The target is an anti-anti-sigma regulatory factor from Streptomyces, or possibly one domain of that protein. The site is a largely helical patch that mixes hydrophobic and polar side chains, and the binder is a nanobody. All structures and binding effects here come from computer models and are not experimental results.

Target sequence: MNHHYRLTPHLVVVLEDVVDIGNVHEVQRWMCAVARTGEHRSVVADVRSPLLTSTALHMLFAFQGVVNDEGRSLSLLVRHPLALKVLRLTDLHAAFHLVPALPEPLGAAKVRGWG

Starting nanobody: QVQLVESGGGLVQAGGSLRLSCAVSGRTYNIFAMGWFRQAPGKEREFVATILWFSGRPLYADSVKGRFTISRDTAKNMVFLQMNSLKIEDTALYYCAVMGGPDLDSQRSPSGYKYWGQGTQVTVSS

Here is the predicted structure of the unmutated complex.
Amino acid sequence: MNHHYRLTPHLVVVLEDVVDIGNVHEVQRWMCAVARTGEHRSVVADVRSPLLTSTALHMLFAFQGVVNDEGRSLSLLVRHPLALKVLRLTDLHAAFHLVPALPEPLGAAKVRGWG
Amino acid sequence: QVQLVESGGGLVQAGGSLRLSCAVSGRTYNIFAMGWFRQAPGKEREFVATILWFSGRPLYADSVKGRFTISRDTAKNMVFLQMNSLKIEDTALYYCAVMGGPDLDSQRSPSGYKYWGQGTQVTVSS
Repeated sequence: MNHHYRLTPHLVVVLEDVVDIGNVHEVQRWMCAVARTGEHRSVVADVRSPLLTSTALHMLFAFQGVVNDEGRSLSLLVRHPLALKVLRLTDLHAAFHLVPALPEPLGAAKVRGWG
Repeated sequence: QVQLVESGGGLVQAGGSLRLSCAVSGRTYNIFAMGWFRQAPGKEREFVATILWFSGRPLYADSVKGRFTISRDTAKNMVFLQMNSLKIEDTALYYCAVMGGPDLDSQRSPSGYKYWGQGTQVTVSS
């Protein structure tokens, strides 16, 4: 269920599954492999899973380090409101660049605001 | 490898001030927090202060609140501890340390920090 797609100039990596100790290495390896196939300066992690575990957060922080080391940026979109609230209450939001929605594609006209 | 070097320790009279510095070198892109700990002879290493790297939000041990100020320079990968109104009981070996991941419930514990400096001695005399 995890997948990726291009939203030029962004690479979007979608995390559908809950990441925990049972799958974290496989997920991290996949994210790194996907990031290596593109030259995008901006990566968006679209976190759709209902639960952000401590393991997932360590993995995302490590992945951010890899992306930043290559001169690229990582943005984090957290879909579930409770997960986002926990990040803000624990001050973890300061460690990531959180975005409220997927970015607009290049060349898109300015239209109605996204929530 | 991450390397930490403390400086600024020394001998000072009670009521005096010192400023400790810690420079971080090596692969430093993955700093979550930096902290200061201290160890007096015969005692366990104790928490003094920590600072979240990206937000700059500090956290202090009760024994140093209002007297010590932690700060950081993210461009130079440095952390500082301004120590004012020093007391004899502040005498200790002071260590800086790096937390490499978001382990917020271990911010006050040595176990939350992976990389450590060699320490710098602070001696407060009457």

Residues are numbered sequentially along each chain, without an antibody numbering scheme. On the target, Leu57, His58 and Phe61 form one side of the site, while Thr90, Leu92, Ala94 and Ala95 form the other, around the loop residue Asp91. The nanobody meets them with Asn30 and Phe32 from CDR1, Leu52, Phe54, Ser55 and Arg57 from CDR2, and Pro102 and Leu104 from CDR3.

Each step makes one or more swaps in the reference, the best design so far, and is compared with it. The starting nanobody is the first reference.

## Step 1: S55A

S55A is predicted to destabilize the complex. The binder's Ser55 hydrogen-bonds to the target's Asp91, and alanine lacks the hydroxyl needed to do so. That loss is a plausible cause, though the variant cannot be placed reliably on the target. The reference stays.

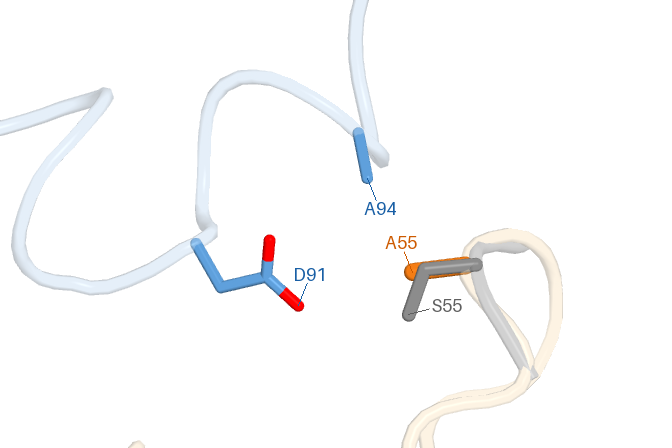
S55A, overlaid on the earlier pose near Asp91 and Ala94, with the old side chain in gray, the new one in orange and target residues in blue. Dashes in these pictures mark polar contacts in a single prediction; some don't hold up in repeat predictions, and the text doesn't count them.

## Step 2: R27T/N30I/D103L

With R27T/N30I/D103L, computed binding goes down. In the reference, binder Arg27 has no stable contact, Asn30 rests against target Phe61, and Asp103 grazes target His58. The variant's binding mode is uncertain, and no single swap can be blamed. All three are dropped.

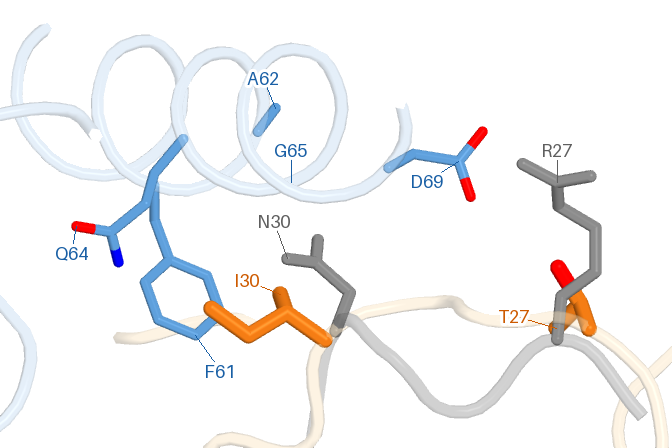
N30I and R27T, overlaid on the earlier pose near the target's Phe61, Gly65 and Asp69.

## Step 3: Y29H

Y29H leaves computed binding about level. Binder Tyr29 has no lasting partner, whereas histidine packs against the target's Asn68 and hydrogen-bonds to its Asp69. Meanwhile, binder Asn30 loses its packing on target Phe61, so gain and loss may cancel. The reference keeps tyrosine.

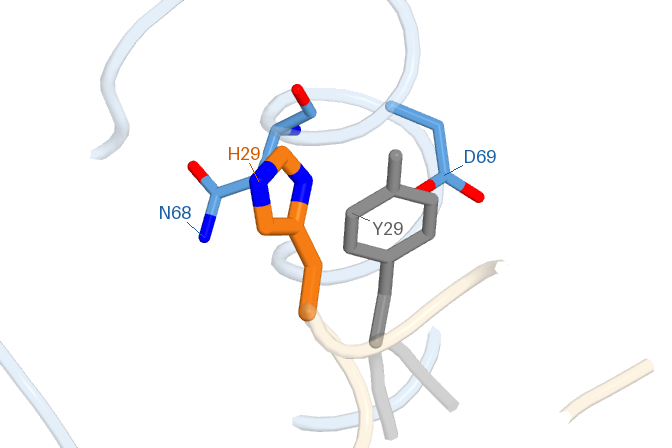
Y29H beside the target's Asn68 and Asp69.

## Step 4: I31N/D103N

The predicted effect of I31N/D103N is negative. Binder Ile31 only brushes target Phe61, as Asp103 does target His58, and the variant has no dependable pose. Such light contacts do not explain the decline. Neither swap is kept.

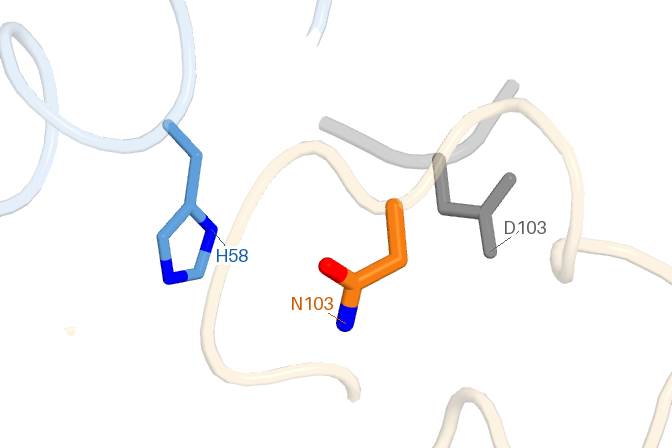
D103N beside the target's His58.

## Step 5: L52R

L52R is predicted to stabilize the complex. Leucine at this CDR2 position merely packs against the target's Asp91. Arginine forms a salt bridge with it and hydrogen-bonds to the target backbone at Thr90 and Asp91. A positive side chain rich in hydrogen-bond donors probably suits this acidic loop better.

Elsewhere, the backbone of binder Pro102 gains a hydrogen bond to target His58, while binder Asn30 and Phe32 lose packing on target Phe61 and Ala95, respectively. Arg52 enters the reference.

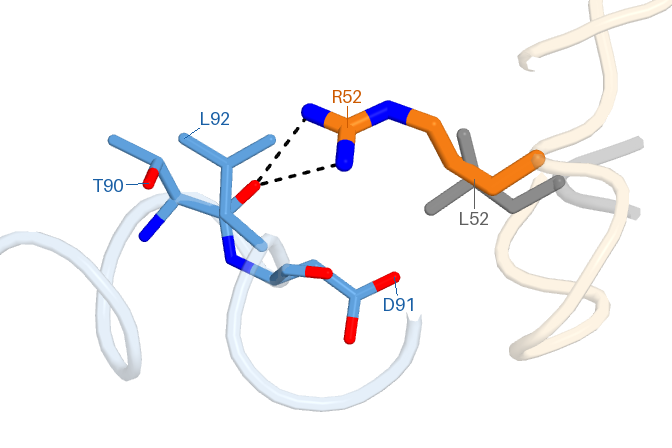
L52R with the target's Thr90, Asp91 and Leu92.

## Step 6: F32P

F32P sends computed binding sharply down. The binder's Phe32 lies against the target's Phe61 and Leu92, and with proline no trustworthy pose emerges. Proline removes the aromatic ring and restricts the backbone, either of which could unsettle CDR1. Phe32 stays.

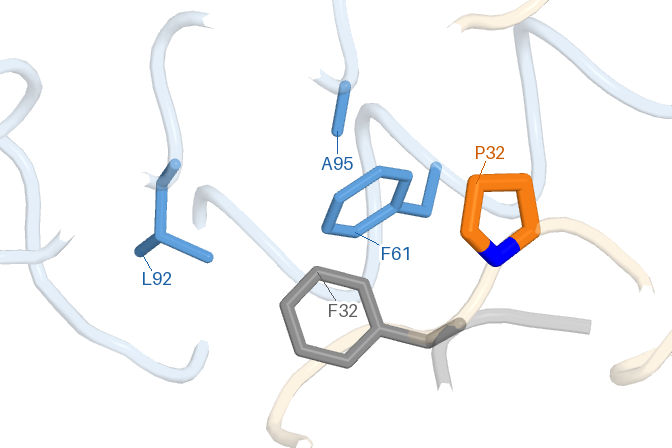
F32P near the target's Phe61, Leu92 and Ala95.

## Step 7: N30F/P102I

For N30F/P102I, the predicted effect is positive. Binder Asn30 only skims the target's Phe61 and Gly65, but phenylalanine packs against its His58, Phe61 and Leu92. In CDR3, Pro102 contacts target Leu57, His58 and Phe61. Ile102 keeps Leu57 and His58 and adds Ser54, Thr90 and Leu92, giving up Phe61 and the backbone hydrogen bond to His58.

The nanobody also repositions. Its Phe32 moves from target Phe61 and Leu92 to Thr90, its Phe54 picks up Leu92, and its Arg52 bonds to the backbone of Leu89. Better coverage of the hydrophobic patch is a likely reason for the gain, though this step cannot divide the credit. Both swaps carry forward.

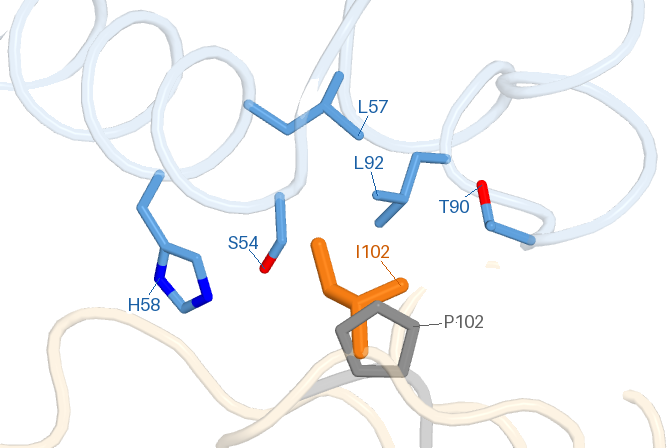
P102I among the target's Ser54, Leu57, His58, Thr90 and Leu92, with the old binder overlaid on the new pose.

## Step 8: F54E

F54E is predicted to destabilize the complex severely. Binder Phe54 covers the target's Phe61, Leu92, Ala94 and Ala95. Glutamate would bring a negative charge to this nonpolar surface, close to target Asp91, which probably explains why the model finds no convincing pose. The swap is discarded.

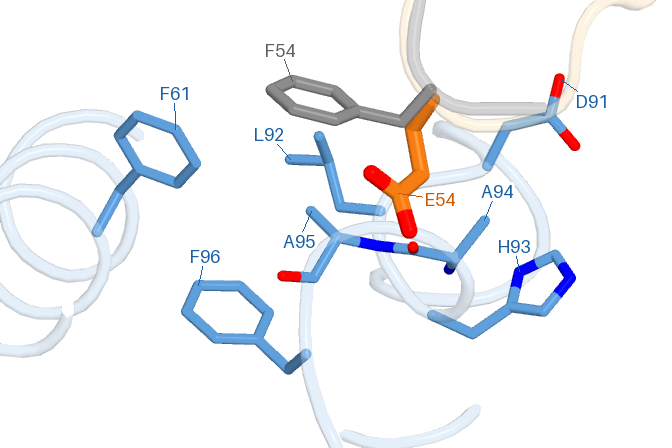
F54E, overlaid on the earlier pose near the target's Phe61, Asp91, Leu92, Ala94 and Ala95.

## Step 9: L104F

Computed binding goes down steeply with L104F. The binder's Leu104 sits against the target's Leu89 and Thr90, while the variant's placement is unresolved. Both side chains are hydrophobic, so the trouble may lie in the larger, more rigid shape of the ring. Leucine remains.

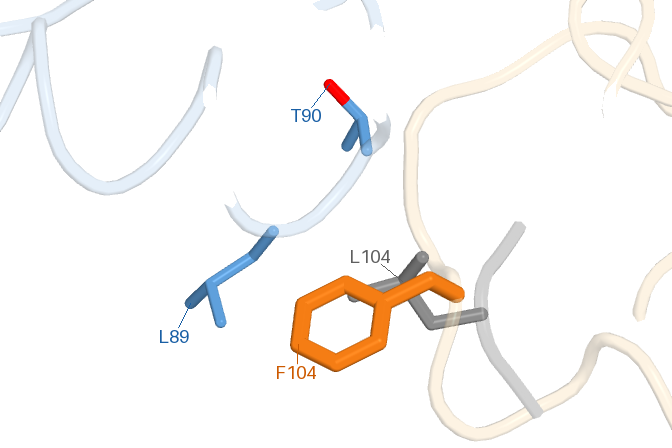
L104F beside the target's Leu89 and Thr90.

## Step 10: G100T

Computed binding goes up with G100T. Binder Gly100 is in only faint contact with the target's His58, whereas Thr100 hydrogen-bonds to it through its own backbone. Since glycine has the same backbone groups, threonine may help by holding CDR3 in a suitable shape. Thr100 joins the reference.

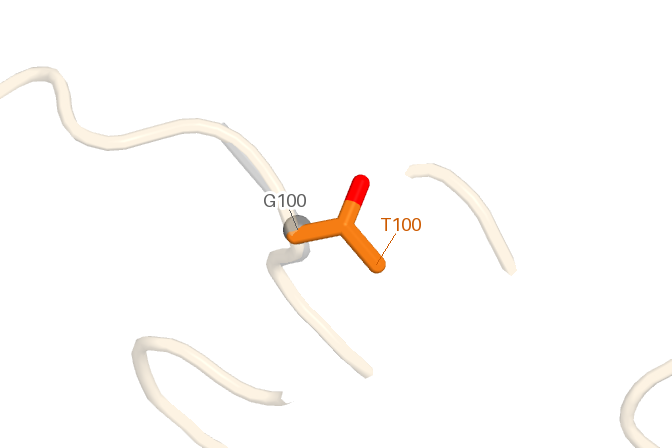
G100T, with no target residue close enough to be drawn.

## Step 11: Y29F/S55L

Y29F/S55L has a strongly negative predicted effect. Binder Tyr29 hardly meets target Phe61, but Ser55 both packs against and hydrogen-bonds to target Asp91. Leucine cannot make that bond, and the variant has no reliable pose. Step 1 makes position 55 the likelier culprit, though the swaps are not separated here. Both are dropped.

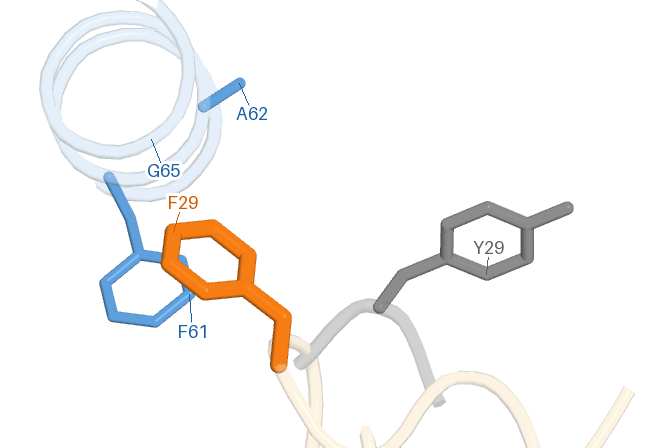
Y29F, overlaid on the earlier pose near the target's Phe61, Ala62 and Gly65.

## Step 12: Y29N/G101S/D105N

Together, Y29N/G101S/D105N are predicted to stabilize the complex. Binder position 29 grazes target Phe61 both before and after, and positions 101 and 105 have no persistent contact in either design. The contacts therefore offer no explanation, and no swap can be singled out. All three pass into the reference.

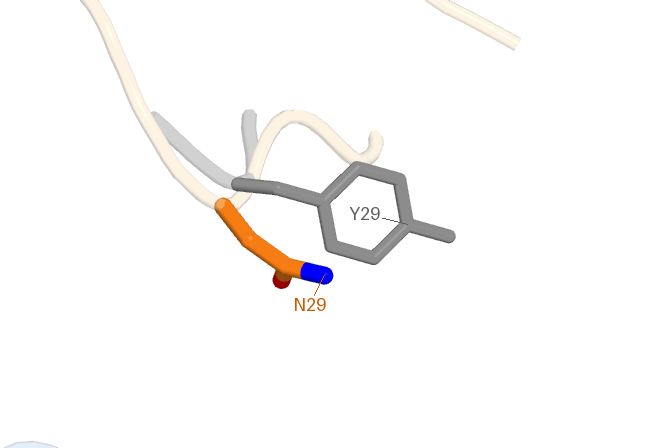
Y29N, with no target residue near enough to be shown.

## Step 13: R52L

R52L drives computed binding far down. Leucine still packs against the target's Asp91, but arginine's salt bridge is gone, as are its hydrogen bonds to the target backbone at Leu89 and Thr90. Binder Leu104 also leaves target Leu89, while binder Phe32 regains target Leu92. This reversal agrees with step 5 and suggests that arginine's polar bonds anchor the interface. Arg52 is retained.

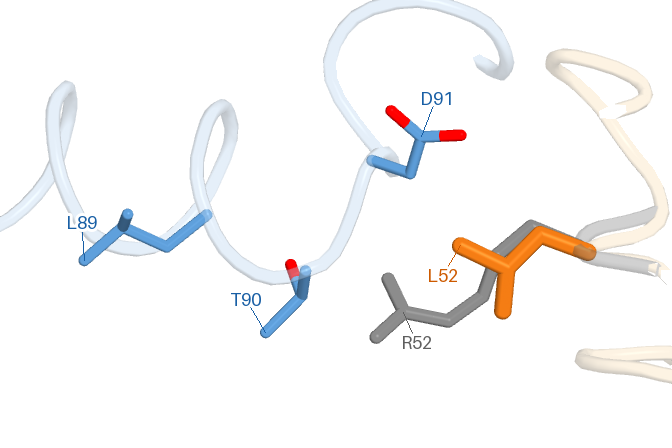
R52L with the target's Leu89, Thr90 and Asp91.

## Step 14: F30W/S55K/R57K

The predicted effect of F30W/S55K/R57K is large and negative. Where binder Phe30 covers target His58, Phe61 and Leu92, tryptophan lies on Ala62, Gly65 and Val66 and hydrogen-bonds to Asp69. Binder Lys55 trades serine's hydrogen bond to target Asp91 for a salt bridge, and Lys57 preserves arginine's bridge to the same residue.

The pose shifts, with binder Arg27 and Asn29 also reaching target Asp69. Binder Phe32 loses target Thr90, and Arg52 loses its backbone bond to Leu89 and its packing on Asp91. The new contacts seem a poor exchange for the central ones, though each swap's share is unknown. The reference is unchanged.

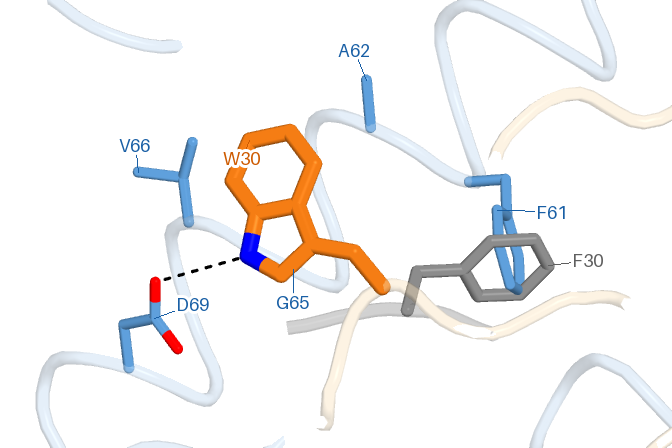
F30W near the target's Phe61, Ala62, Gly65, Val66 and Asp69, with the old binder overlaid on the new pose.

## Step 15: F32I/S55R

F32I/S55R is predicted to destabilize the complex greatly. Binder Ile32 contacts target Leu92 in place of phenylalanine's Thr90, and Arg55 replaces serine's hydrogen bond to target Asp91 with a salt bridge. Binder Asn29 and Phe30 gain contacts with target His58 and Leu57, respectively.

However, binder Arg52 loses its bond to the target's Thr90 backbone and its packing on Asp91, and binder Phe54 comes off target Phe61. Another long, positive side chain may crowd Arg52, but the swap at position 32 could equally be responsible. Neither is adopted.

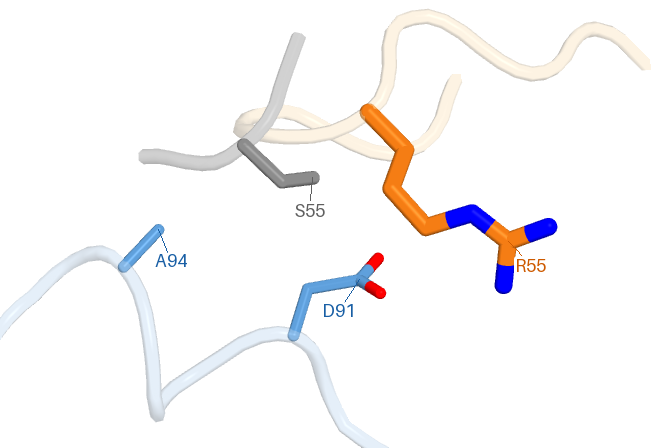
S55R beside the target's Asp91 and Ala94.

## Step 16: F30N

With F30N, computed binding goes down by a wide margin. Phenylalanine's packing on the target's His58, Phe61 and Leu92 shrinks to a glancing touch on Phe61. Much as in step 14, the nanobody moves, its Arg27 and Asn29 engage target Asp69, and its Phe32 and Arg52 lose contacts along the target's Leu89 to Asp91 stretch. This lone swap isolates Phe30, which appears to hold the pose in place. It stays in the reference.

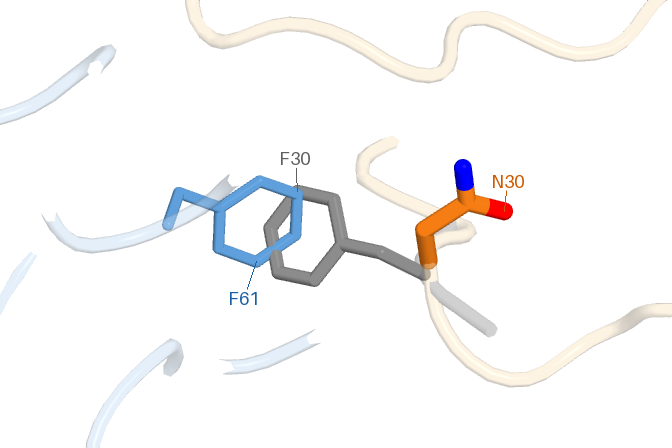
F30N beside the target's Phe61, with the old binder overlaid on the new pose.

## Step 17: R57S

The predicted effect of R57S is roughly neutral. Binder Arg57 forms a salt bridge with the target's Asp91, which serine scarcely reaches. The bridge may be dispensable because binder Arg52 already pairs with that charge. With no clear gain, the reference keeps Arg57.

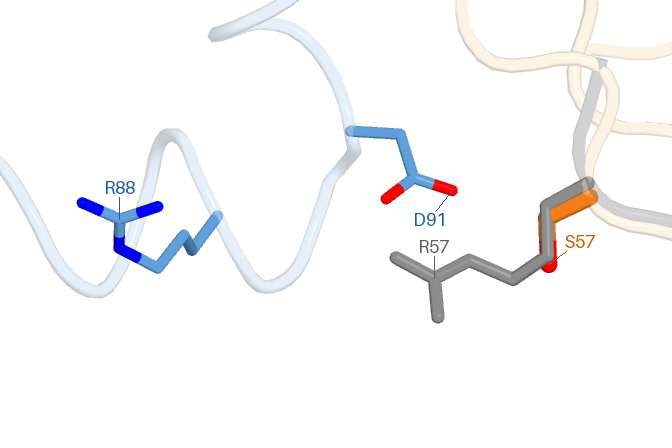
R57S near the target's Arg88 and Asp91.

## Step 18: F32Q/I102V/L104I

F32Q/I102V/L104I has a heavily negative predicted effect. In the reference, binder Phe32, Ile102 and Leu104 all touch target Thr90, and Ile102 extends across to Leu57 and His58. The swaps make these side chains polar, shorter and differently branched, respectively. Looser packing is a reasonable guess, but the pose is too uncertain to confirm it, and the swaps are not tested apart. None is kept.

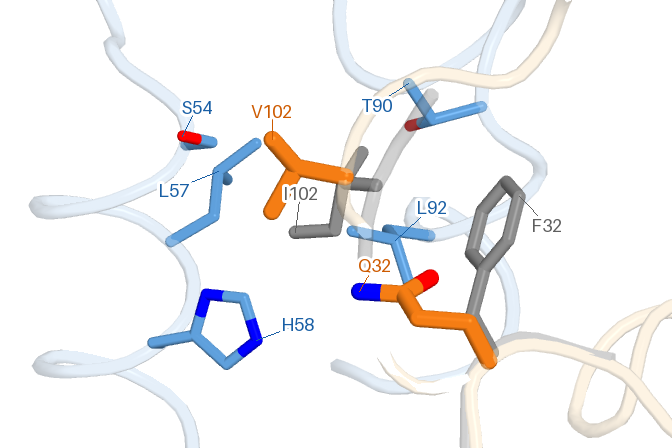
I102V and F32Q, overlaid on the earlier pose near the target's Ser54, Leu57, His58, Thr90 and Leu92.

## The resulting design

The best design overall is the reference from step 12, which carries Y29N/N30F/L52R/G100T/G101S/P102I/D105N. Its computed binding is far above that of the starting nanobody, and its interface is predicted with confidence.

Final nanobody: QVQLVESGGGLVQAGGSLRLSCAVSGRTNFIFAMGWFRQAPGKEREFVATIRWFSGRPLYADSVKGRFTISRDTAKNMVFLQMNSLKIEDTALYYCAVMTSIDLNSQRSPSGYKYWGQGTQVTVSS

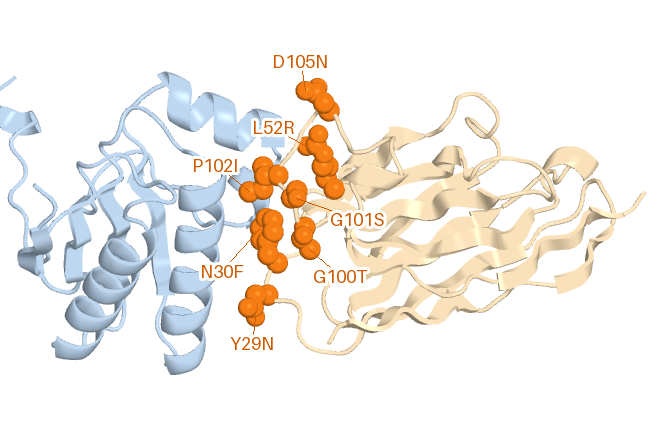
The whole final complex, with the target in pale blue, the binder in pale orange and side chains that differ from the start as orange spheres.

## What this target wants

The predictions favor close-fitting hydrophobic side chains over the target's Leu57, His58, Phe61, Thr90 and Leu92. On the binder, that means phenylalanine at 30, 32 and 54 and leucine at 104. Isoleucine at 102 fits this pattern, although its benefit is never isolated. Threonine is favored over glycine at 100, where the binder's backbone bonds to target His58.

At the target's Asp91, the predictions favor arginine at binder position 52, which engages both the charge and the nearby backbone, together with a small hydrogen-bonding serine at 55. Every variant that replaces this serine has lower computed binding, although only alanine is tested alone. Binder position 57 tolerates losing its salt bridge, and position 29 appears flexible.

The predictions argue against a negative charge at binder position 54, proline at 32, phenylalanine at 104, and a return to asparagine at 30 or leucine at 52. They also give no reward for reaching toward the target's Asp69 at the expense of the hydrophobic patch and the Asp91 loop.